# Shaping a Minibinder for a Bacterial Acyl-CoA Thioesterase

Target, an acyl-CoA thioesterase from Bdellovibrio sp.: MSEVYKSKMTVLFHQADPAGIMFFAHVFTLAHNAYEGFIQACGFDWKDWFAEPKFLVPIRHSEADYLRPFRAGESYEIEARVTEISSTSFKIHYDFLNGPHKHAVVQMVHTCIDPKTFQKSNLPEEVKLGLKTFYHQSEKLP

Starting binder, 76 residues: MLEVVLSINGDRVYASVSVYDGDRVYRKVVEATRRGDLITVEASLPYRGLPRDRRFRIEVKTKRDGELRFRFPVQN

A model of the two together, with the target as the first chain:
């Protein structure tokens, strides 16, 4: 049974302009904050993934669609789903929601590289197993 | 509830162990051992807010490869 990872966040005062609208680039750091909780929900320790990794999964591609403004002081739910898993890479789809309203969509593609050679490598099998908990068939963005 | 998903490729076995504790889910991906038909999975996970993680040990007999899923009740 596929799960959806959910986290909640609030737009902070320093993240917004004088009109209270969040600067567009923060959507990526907010998605990445959710990502850190996501890998732990998959069954991996933060330290093993980020601080002392046996493999690296840097972001190779990121994109965002901005559908509604984010306002300082307001809270949003982030829903994360894995939409693609290949031999070397995986893609995470993030929906930013306030009730029935979708405010943004972020997609991030991670590619596995060997930390010694810095060359593309196969995702470890344990990583694919953990990601499968949240795997949903691909949805294409408009 | 305790859920174990096995990924079995010959002698290489990985397990995703999930503990459902009220509204909370704790999960670890671990390597399991396979000796003949016997697969042994061990994982330590939070449960009931206790100060130390609870150790779970699951043994499953199977000749199959691929993905297998098991669910077990957890006693308080």
């Amino acid at each position: 049974m596929s799960e959806v990872y959910k986290s909640k966040m609030t737009v902070l005062f320093h993240q917004a302009d004088p009109a209270g609208i969040m600067f567009f680039a923060h959507v990526f750091t907010l998605a990445h904050n959710a990502y850190e909780g996501f890998i732990q929900a998959c069954g991996f320790d933060w330290k093993d993934w980020f601080a002392e990794p046996k493999f690296l999964v840097p972001i190779r591609h990121s994109e965002a669609d901005y559908l509604r403004p984010f306002r300082a002081g307001e809270s949003y739910e982030i829903e994360a789903r894995v939409t693609e898993i290949s031999s070397t890479s995986f893609k995470i789809h993030y929906d930013f929601l306030n009730g029935p309203h979708k405010h943004a969509v972020v997609q991030m593609v991670h590619t596995c590289i060997d930390p010694k050679t810095f060359q593309k490598s196969n995702l470890p099998e344990e990583v694919k197993l953990g990601l499968k908990t949240f795997y949903h068939q691909s949805e294409k963005l408009p | 509830m305790l859920e174990v998903v096995l990924s079995i490729n010959g002698d290489r076995v990985y397990a995703s162990v999930s503990v459902y504790d009220g509204d909370r889910v704790y999960r670890k991906v671990v390597e399991a051992t396979r000796r003949g038909d016997l697969i042994t999975v061990e994982a330590s996970l939070p449960y009931r807010g206790l100060p130390r993680d609870r150790r779970f040990r699951i043994e499953v007999k199977t000749k199959r490869d691929g993905e297998l899923r098991f669910r077990f009740p957890v006693q308080n």

The site combines a helical stretch of the target, from Glu125 to Phe134, with Gln40 to Phe44 and the nearby N-terminus. The binder meets it with a face of β-strands. All structures and binding effects described here are model predictions, not experimental findings. Each candidate is built on the running best, and every change is to a binder residue.

## The strand face and an outlying loop

The first candidate combines Tyr14Trp, Tyr20Glu, Arg27Leu and Lys28Arg. Tyr14 rests on the target's Glu125 and Glu126, Tyr20 hydrogen-bonds to its Glu3, and Lys28 grazes its Gly43. Arg27 forms a salt bridge with Glu3, hydrogen-bonds to the target's Ala41 backbone, and lies against its Cys42, Gly43 and Thr133.

Adding these changes should make binding much weaker. No reliable complex emerges. Removing a positive charge and adding a negative one near Glu3 may be responsible, but the changes cannot be separated.

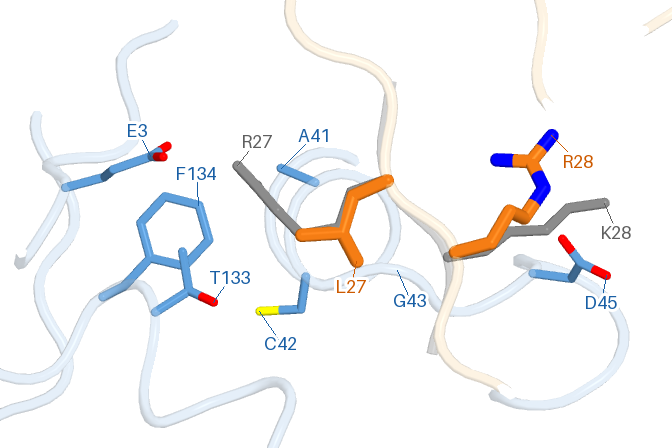
Arg27Leu and Lys28Arg are overlaid on the earlier pose near target Glu3, Ala41 and Gly43, with old side chains gray, new ones orange and target residues blue. Only one of the repeated predictions is pictured each time, with dashes for its possible hydrogen bonds; only those that persist from model to model count as bonds in the text.

Leu50Glu alters a loop residue with no lasting target contact. This variant is predicted to perform better than the running best and replaces it. Glu50 makes no lasting contact either, so the interface does not explain the gain.

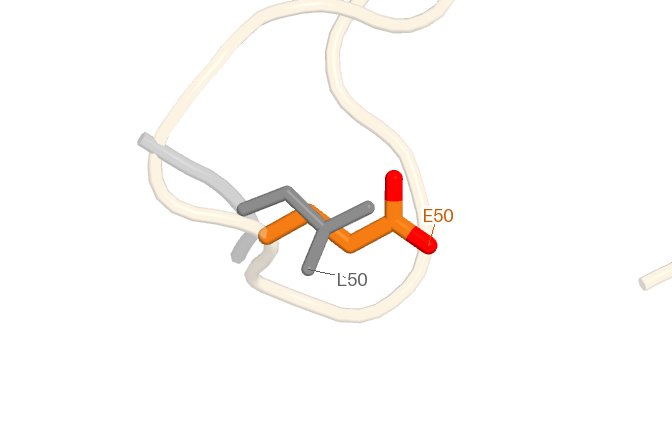
Leu50Glu is shown, with no target residue near enough to draw.

Next come Val5Tyr, Ser7Glu, Tyr14Phe and Val29Ser. Val5 brushes the target's Leu129, Ser7 sits against it, and Tyr14 covers Glu125 and Glu126. Val29 shares a backbone hydrogen bond with the target's Gly43 and nestles against Gly43, Phe44 and Glu126.

Predicted affinity is far lower, and the binder's placement becomes uncertain. Serine keeps the backbone groups but offers less nonpolar surface and favors strands less than valine, one possible cause among several.

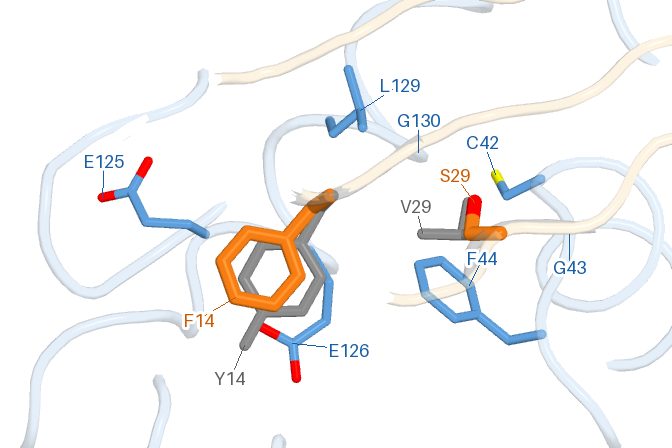
Val29Ser and Tyr14Phe are overlaid on the earlier pose near target Gly43, Phe44, Glu125 and Glu126.

## Charged contacts at the target's Glu3 and Lys132

Tyr14Gln, Arg27Lys, Val29Ala and Glu67Asp alter the contacts just described at positions 14, 27 and 29, along with Glu67's salt bridge to the target's Lys132. With these in the binder, computed affinity falls sharply and no dependable pose remains. Every charge is preserved, which suggests that side-chain shape also matters somewhere in this group.

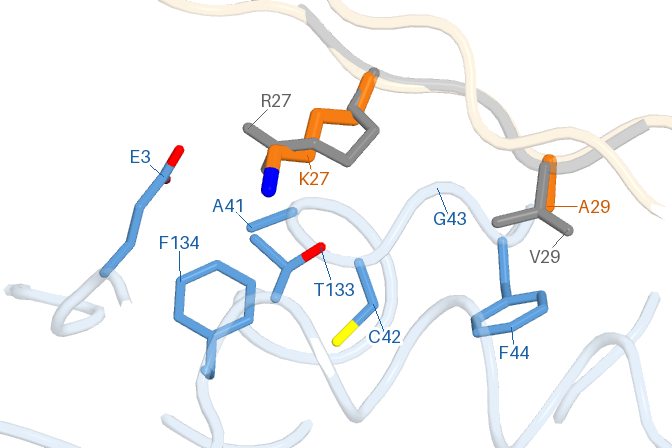
Arg27Lys and Val29Ala are overlaid on the earlier pose near target Glu3, Ala41, Gly43 and Phe44.

Arg27Leu alone replaces the residue that links the target's Glu3 to its Ala41 backbone. This change should make binding much weaker, and the model cannot place the binder with confidence. Leucine can form neither the salt bridge nor the side-chain hydrogen bond, so arginine's polar tip probably anchors this end of the interface.

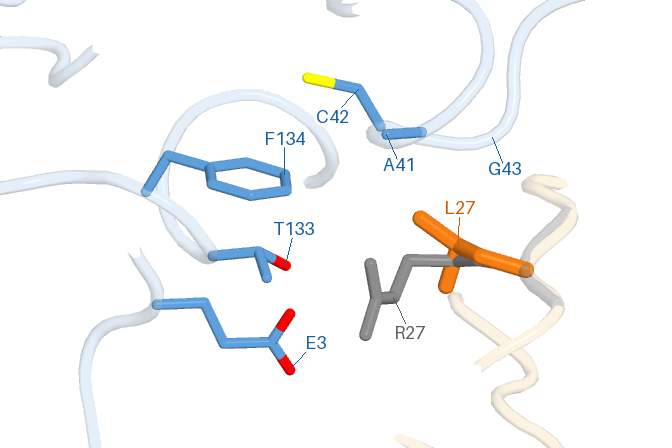
Arg27Leu is overlaid on the earlier pose near target Glu3, Ala41, Cys42 and Gly43.

Glu67Leu replaces the partner of the target's Lys132. The variant is predicted to perform on par with the running best and is not retained. Leu67 loses the salt bridge and only skims Leu129. That ion pair may be worth little, as is common where water competes for both charges.

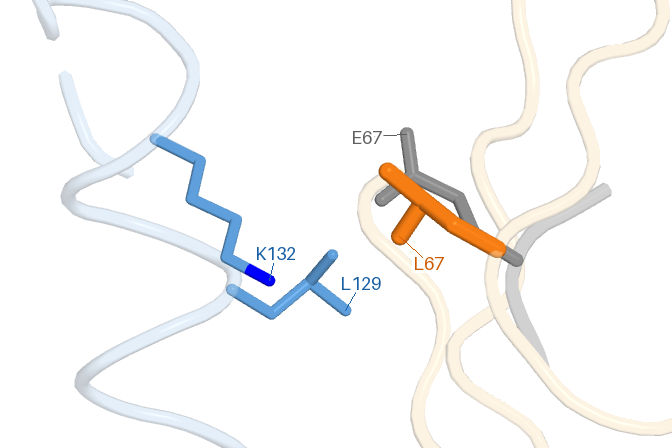
Glu67Leu is shown beside target Leu129 and Lys132.

Another candidate joins Ser16Glu, Tyr20Arg, Arg27Lys and Lys28Val. Ser16 lies on the target's Leu129, Tyr20 and Arg27 engage Glu3, and Lys28 brushes Gly43. Modelled affinity is far lower, with no trustworthy pose. Lysine may be a poor substitute for arginine's flat hydrogen-bonding group, or a charge may be unwelcome against Leu129; neither is tested alone here.

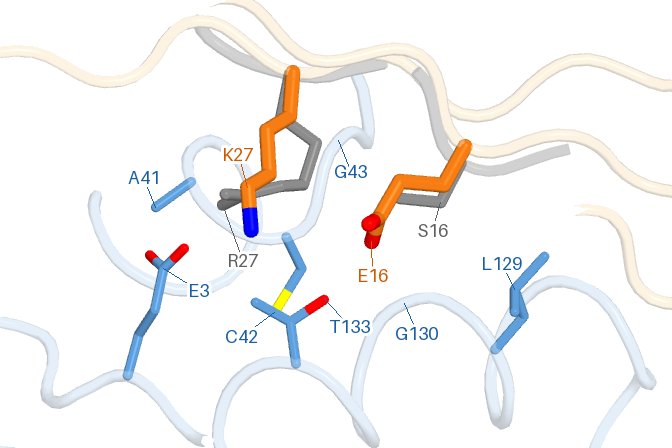
Arg27Lys and Ser16Glu are overlaid on the earlier pose near target Glu3, Ala41 and Leu129.

## The target's Glu125–Leu129 helix and the binder's periphery

Arg71Phe alters a strand position that makes no persistent target contact. Predicted affinity holds, and the running best stands. Phe71 finds no steady partner either, which probably explains the indifference.

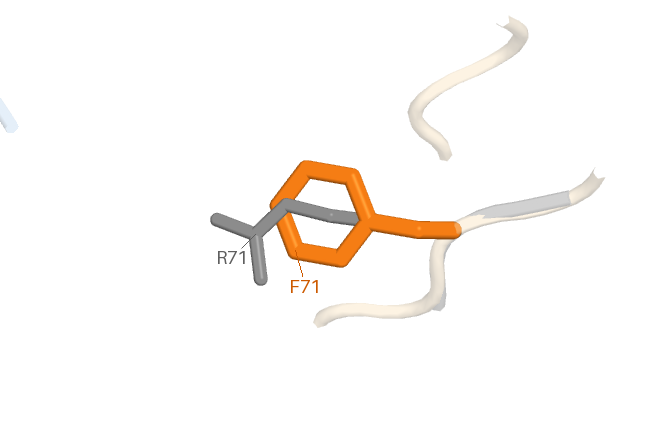
Arg71Phe is shown, with no target residue in drawing range.

Tyr14Trp, Ser16Val, Glu31Lys and Glu67Asp arrive together. Tyr14 contacts the target's Glu125 and Glu126, Ser16 its Leu129 and Glu67 its Lys132, while Glu31 has no regular partner. These changes should make binding tighter, and all are carried forward.

Trp14 lies on Glu126, Val16 meets Leu129, and Asp67 keeps the salt bridge; Lys31 remains unengaged. The binder's Arg12 gains a salt bridge with Glu125, and Arg27 regains contact with Thr133. Valine plausibly suits both a strand and a leucine neighbor, but no single change can claim the gain. Tyr14Trp and Glu67Asp also appeared in much weaker candidates, showing how a group's outcome can mislead about its members.

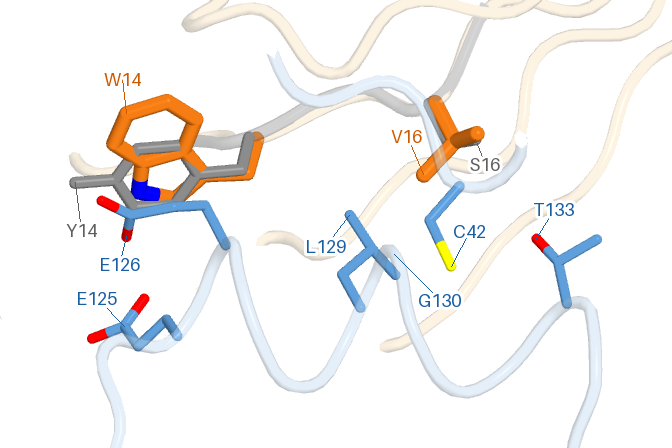
Tyr14Trp and Ser16Val are shown near target Glu125, Glu126 and Leu129.

Ser44Ala changes a strand residue without a stable target contact. The variant is expected to perform on par with the running best and is set aside. Ala44 likewise stays out of the interface.

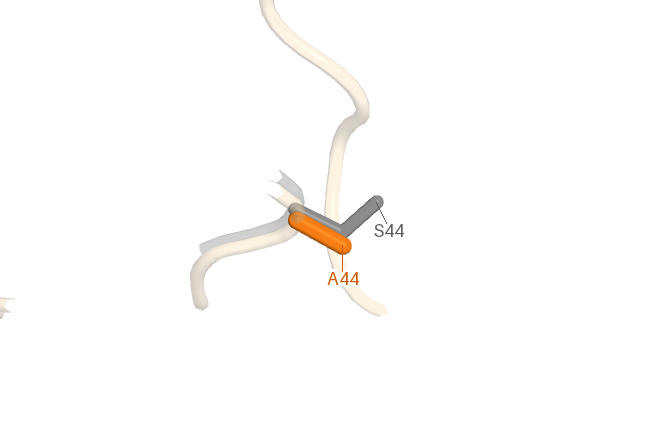
Ser44Ala is shown, with no target residue close enough to include.

Val16Leu enlarges a side chain resting on the target's Leu129. Computed affinity is similar, so valine stays. Leu16 still meets Leu129, but Tyr20 loses its hydrogen bond to Glu3, and Arg27 its contacts with Cys42 and Gly43. The extra bulk may shift the binder slightly, without net benefit.

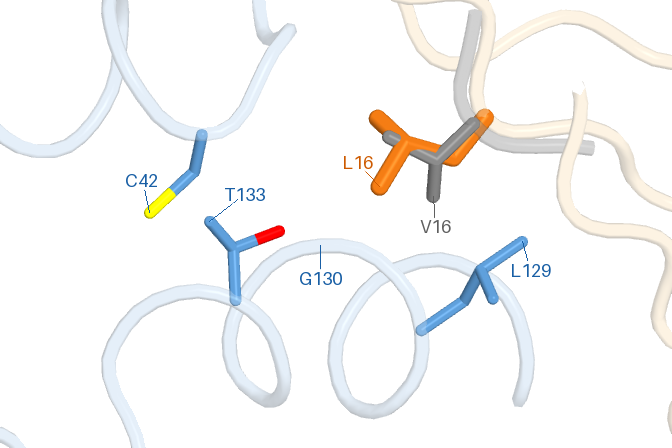
Val16Leu is shown near target Cys42, Leu129, Gly130 and Thr133.

Trp14Ala removes the ring lying on the target's Glu126. Predicted affinity falls, and tryptophan stays. Ala14 still touches Glu126, but the Arg12–Glu125 salt bridge disappears. The broad ring probably supplies contact area and may help position Arg12.

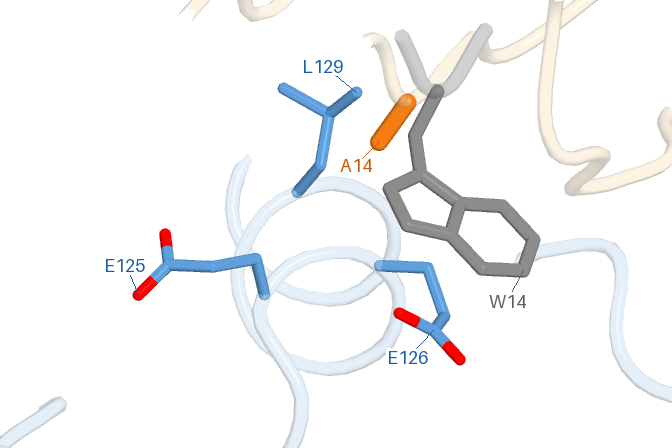
Trp14Ala is shown beside target Glu125, Glu126 and Leu129.

## Around the target's Leu129

Ser7Asp puts a charge on a residue that sits against the target's Leu129. It should make binding about the same, and it is not kept. Asp7 maintains that contact but approaches the like-charged Glu125, and the Asp67–Lys132 bridge is lost. As with Glu67Leu, that bridge seems dispensable.

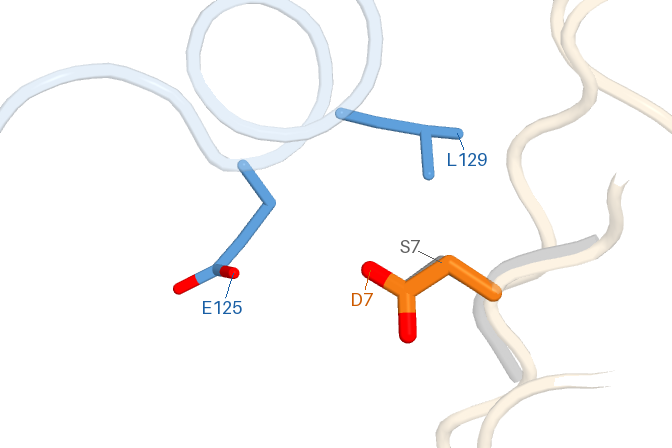
Ser7Asp is shown beside target Glu125 and Leu129.

Ser7Gly removes the same side chain from beside Leu129. The variant is predicted to outperform the running best and takes its place. Gly7 makes only glancing contact with Leu129. Losing the side chain may let the helix settle more comfortably against the strands, although the contacts do not establish this.

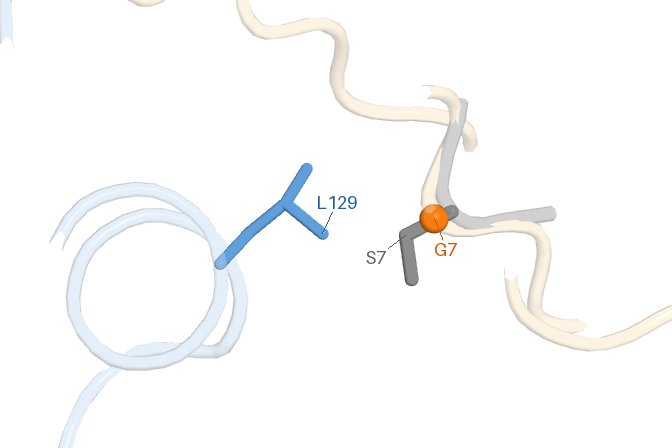
Ser7Gly is shown beside target Leu129.

Arg12Met, Val16Ala, Asp67Ser and Arg69Ile form the next candidate. Arg12 and Asp67 pair with the target's Glu125 and Lys132, Val16 rests on Leu129, and Arg69 grazes its Met1. Predicted affinity is far lower, without a credible pose. Since the Lys132 bridge was expendable earlier, losing the Glu125 bridge or shrinking Val16 seems a likelier cause, though neither is isolated.

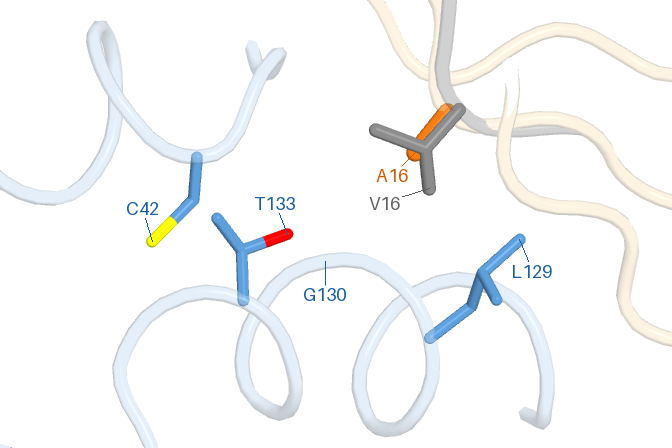
Val16Ala is shown near target Cys42, Leu129, Gly130 and Thr133.

Leu6Phe, Arg12His, Ala15Lys and Val16Met also come as a group. Leu6 and Ala15 lightly touch the target's Leu129, Val16 presses against it, and Arg12 pairs with Glu125. Computed affinity drops steeply, and no convincing complex forms. Histidine is shorter than arginine and mostly uncharged, while the larger residues could crowd the interface or disturb the binder's fold. Any of these might contribute.

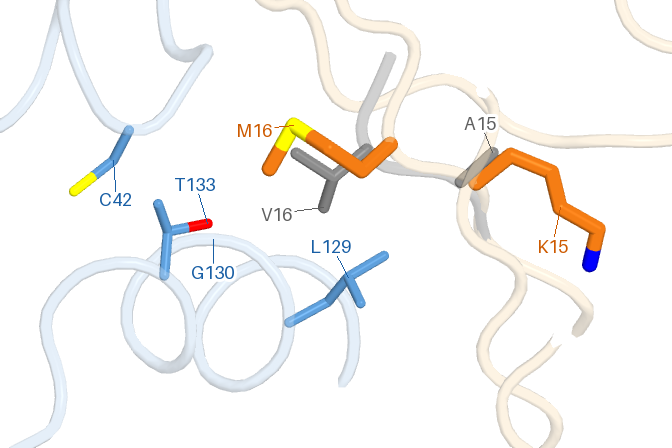
Val16Met and Ala15Lys are shown near target Cys42, Leu129, Gly130 and Thr133.

Gly7Lys places a long, charged side chain where glycine skims the target's Leu129. This should make binding much weaker. Lys7 lies against Leu129 but brings its positive charge near the target's Lys132. Repulsion and crowding probably combine, since the shorter aspartate was tolerated in place of serine despite its own like-charged neighbor.

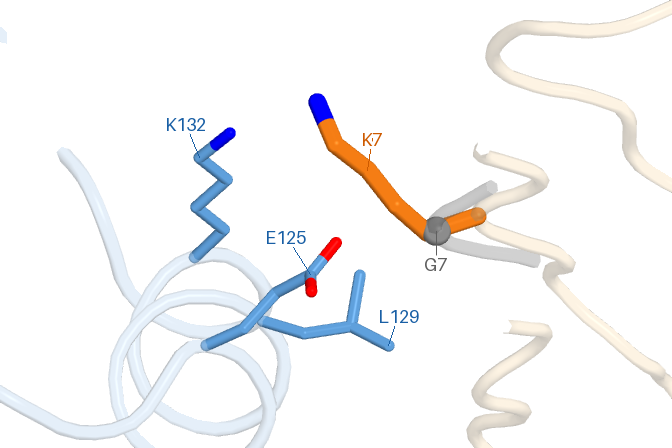
Gly7Lys is shown beside target Glu125, Leu129 and Lys132.

## What the target asks of a binder

The best design overall carries Ser7Gly, Tyr14Trp, Ser16Val, Glu31Lys, Leu50Glu and Glu67Asp. Its interface is modelled with confidence, and it is predicted to bind far better than the starting design.

Final binder: MLEVVLGINGDRVWAVVSVYDGDRVYRKVVKATRRGDLITVEASLPYRGEPRDRRFRIEVKTKRDGDLRFRFPVQN

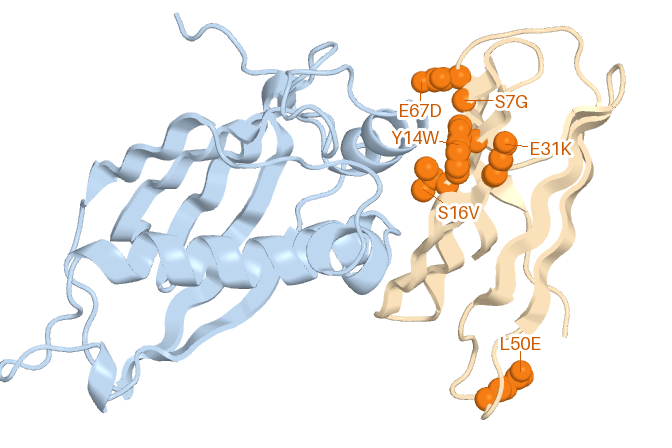
The final complex shows the target in pale blue, the binder in pale orange, and side chains that differ from the start as orange spheres.

The predictions favor arginine at binder position 27, reaching the target's Glu3 and Ala41 backbone, with Tyr20 also bonding to Glu3. Beside it, Val29 pairs its backbone with the target's Gly43 and lies against Phe44, although its importance is never tested alone.

Along the target's helix, they favor a large aromatic at binder position 14 over Glu126, a modest nonpolar residue at 16 against Leu129, and glycine at 7. The binder's Arg12 and Asn9 supply a salt bridge and a hydrogen bond to Glu125. An acid at 67 can pair with Lys132 but appears optional, and glutamate at 50 helps for reasons the contacts do not reveal.

The clearest changes to avoid, according to the predictions, are replacing Arg27 with a nonpolar residue, trimming Trp14 to alanine, and putting a long positive side chain at position 7, near the target's Lys132.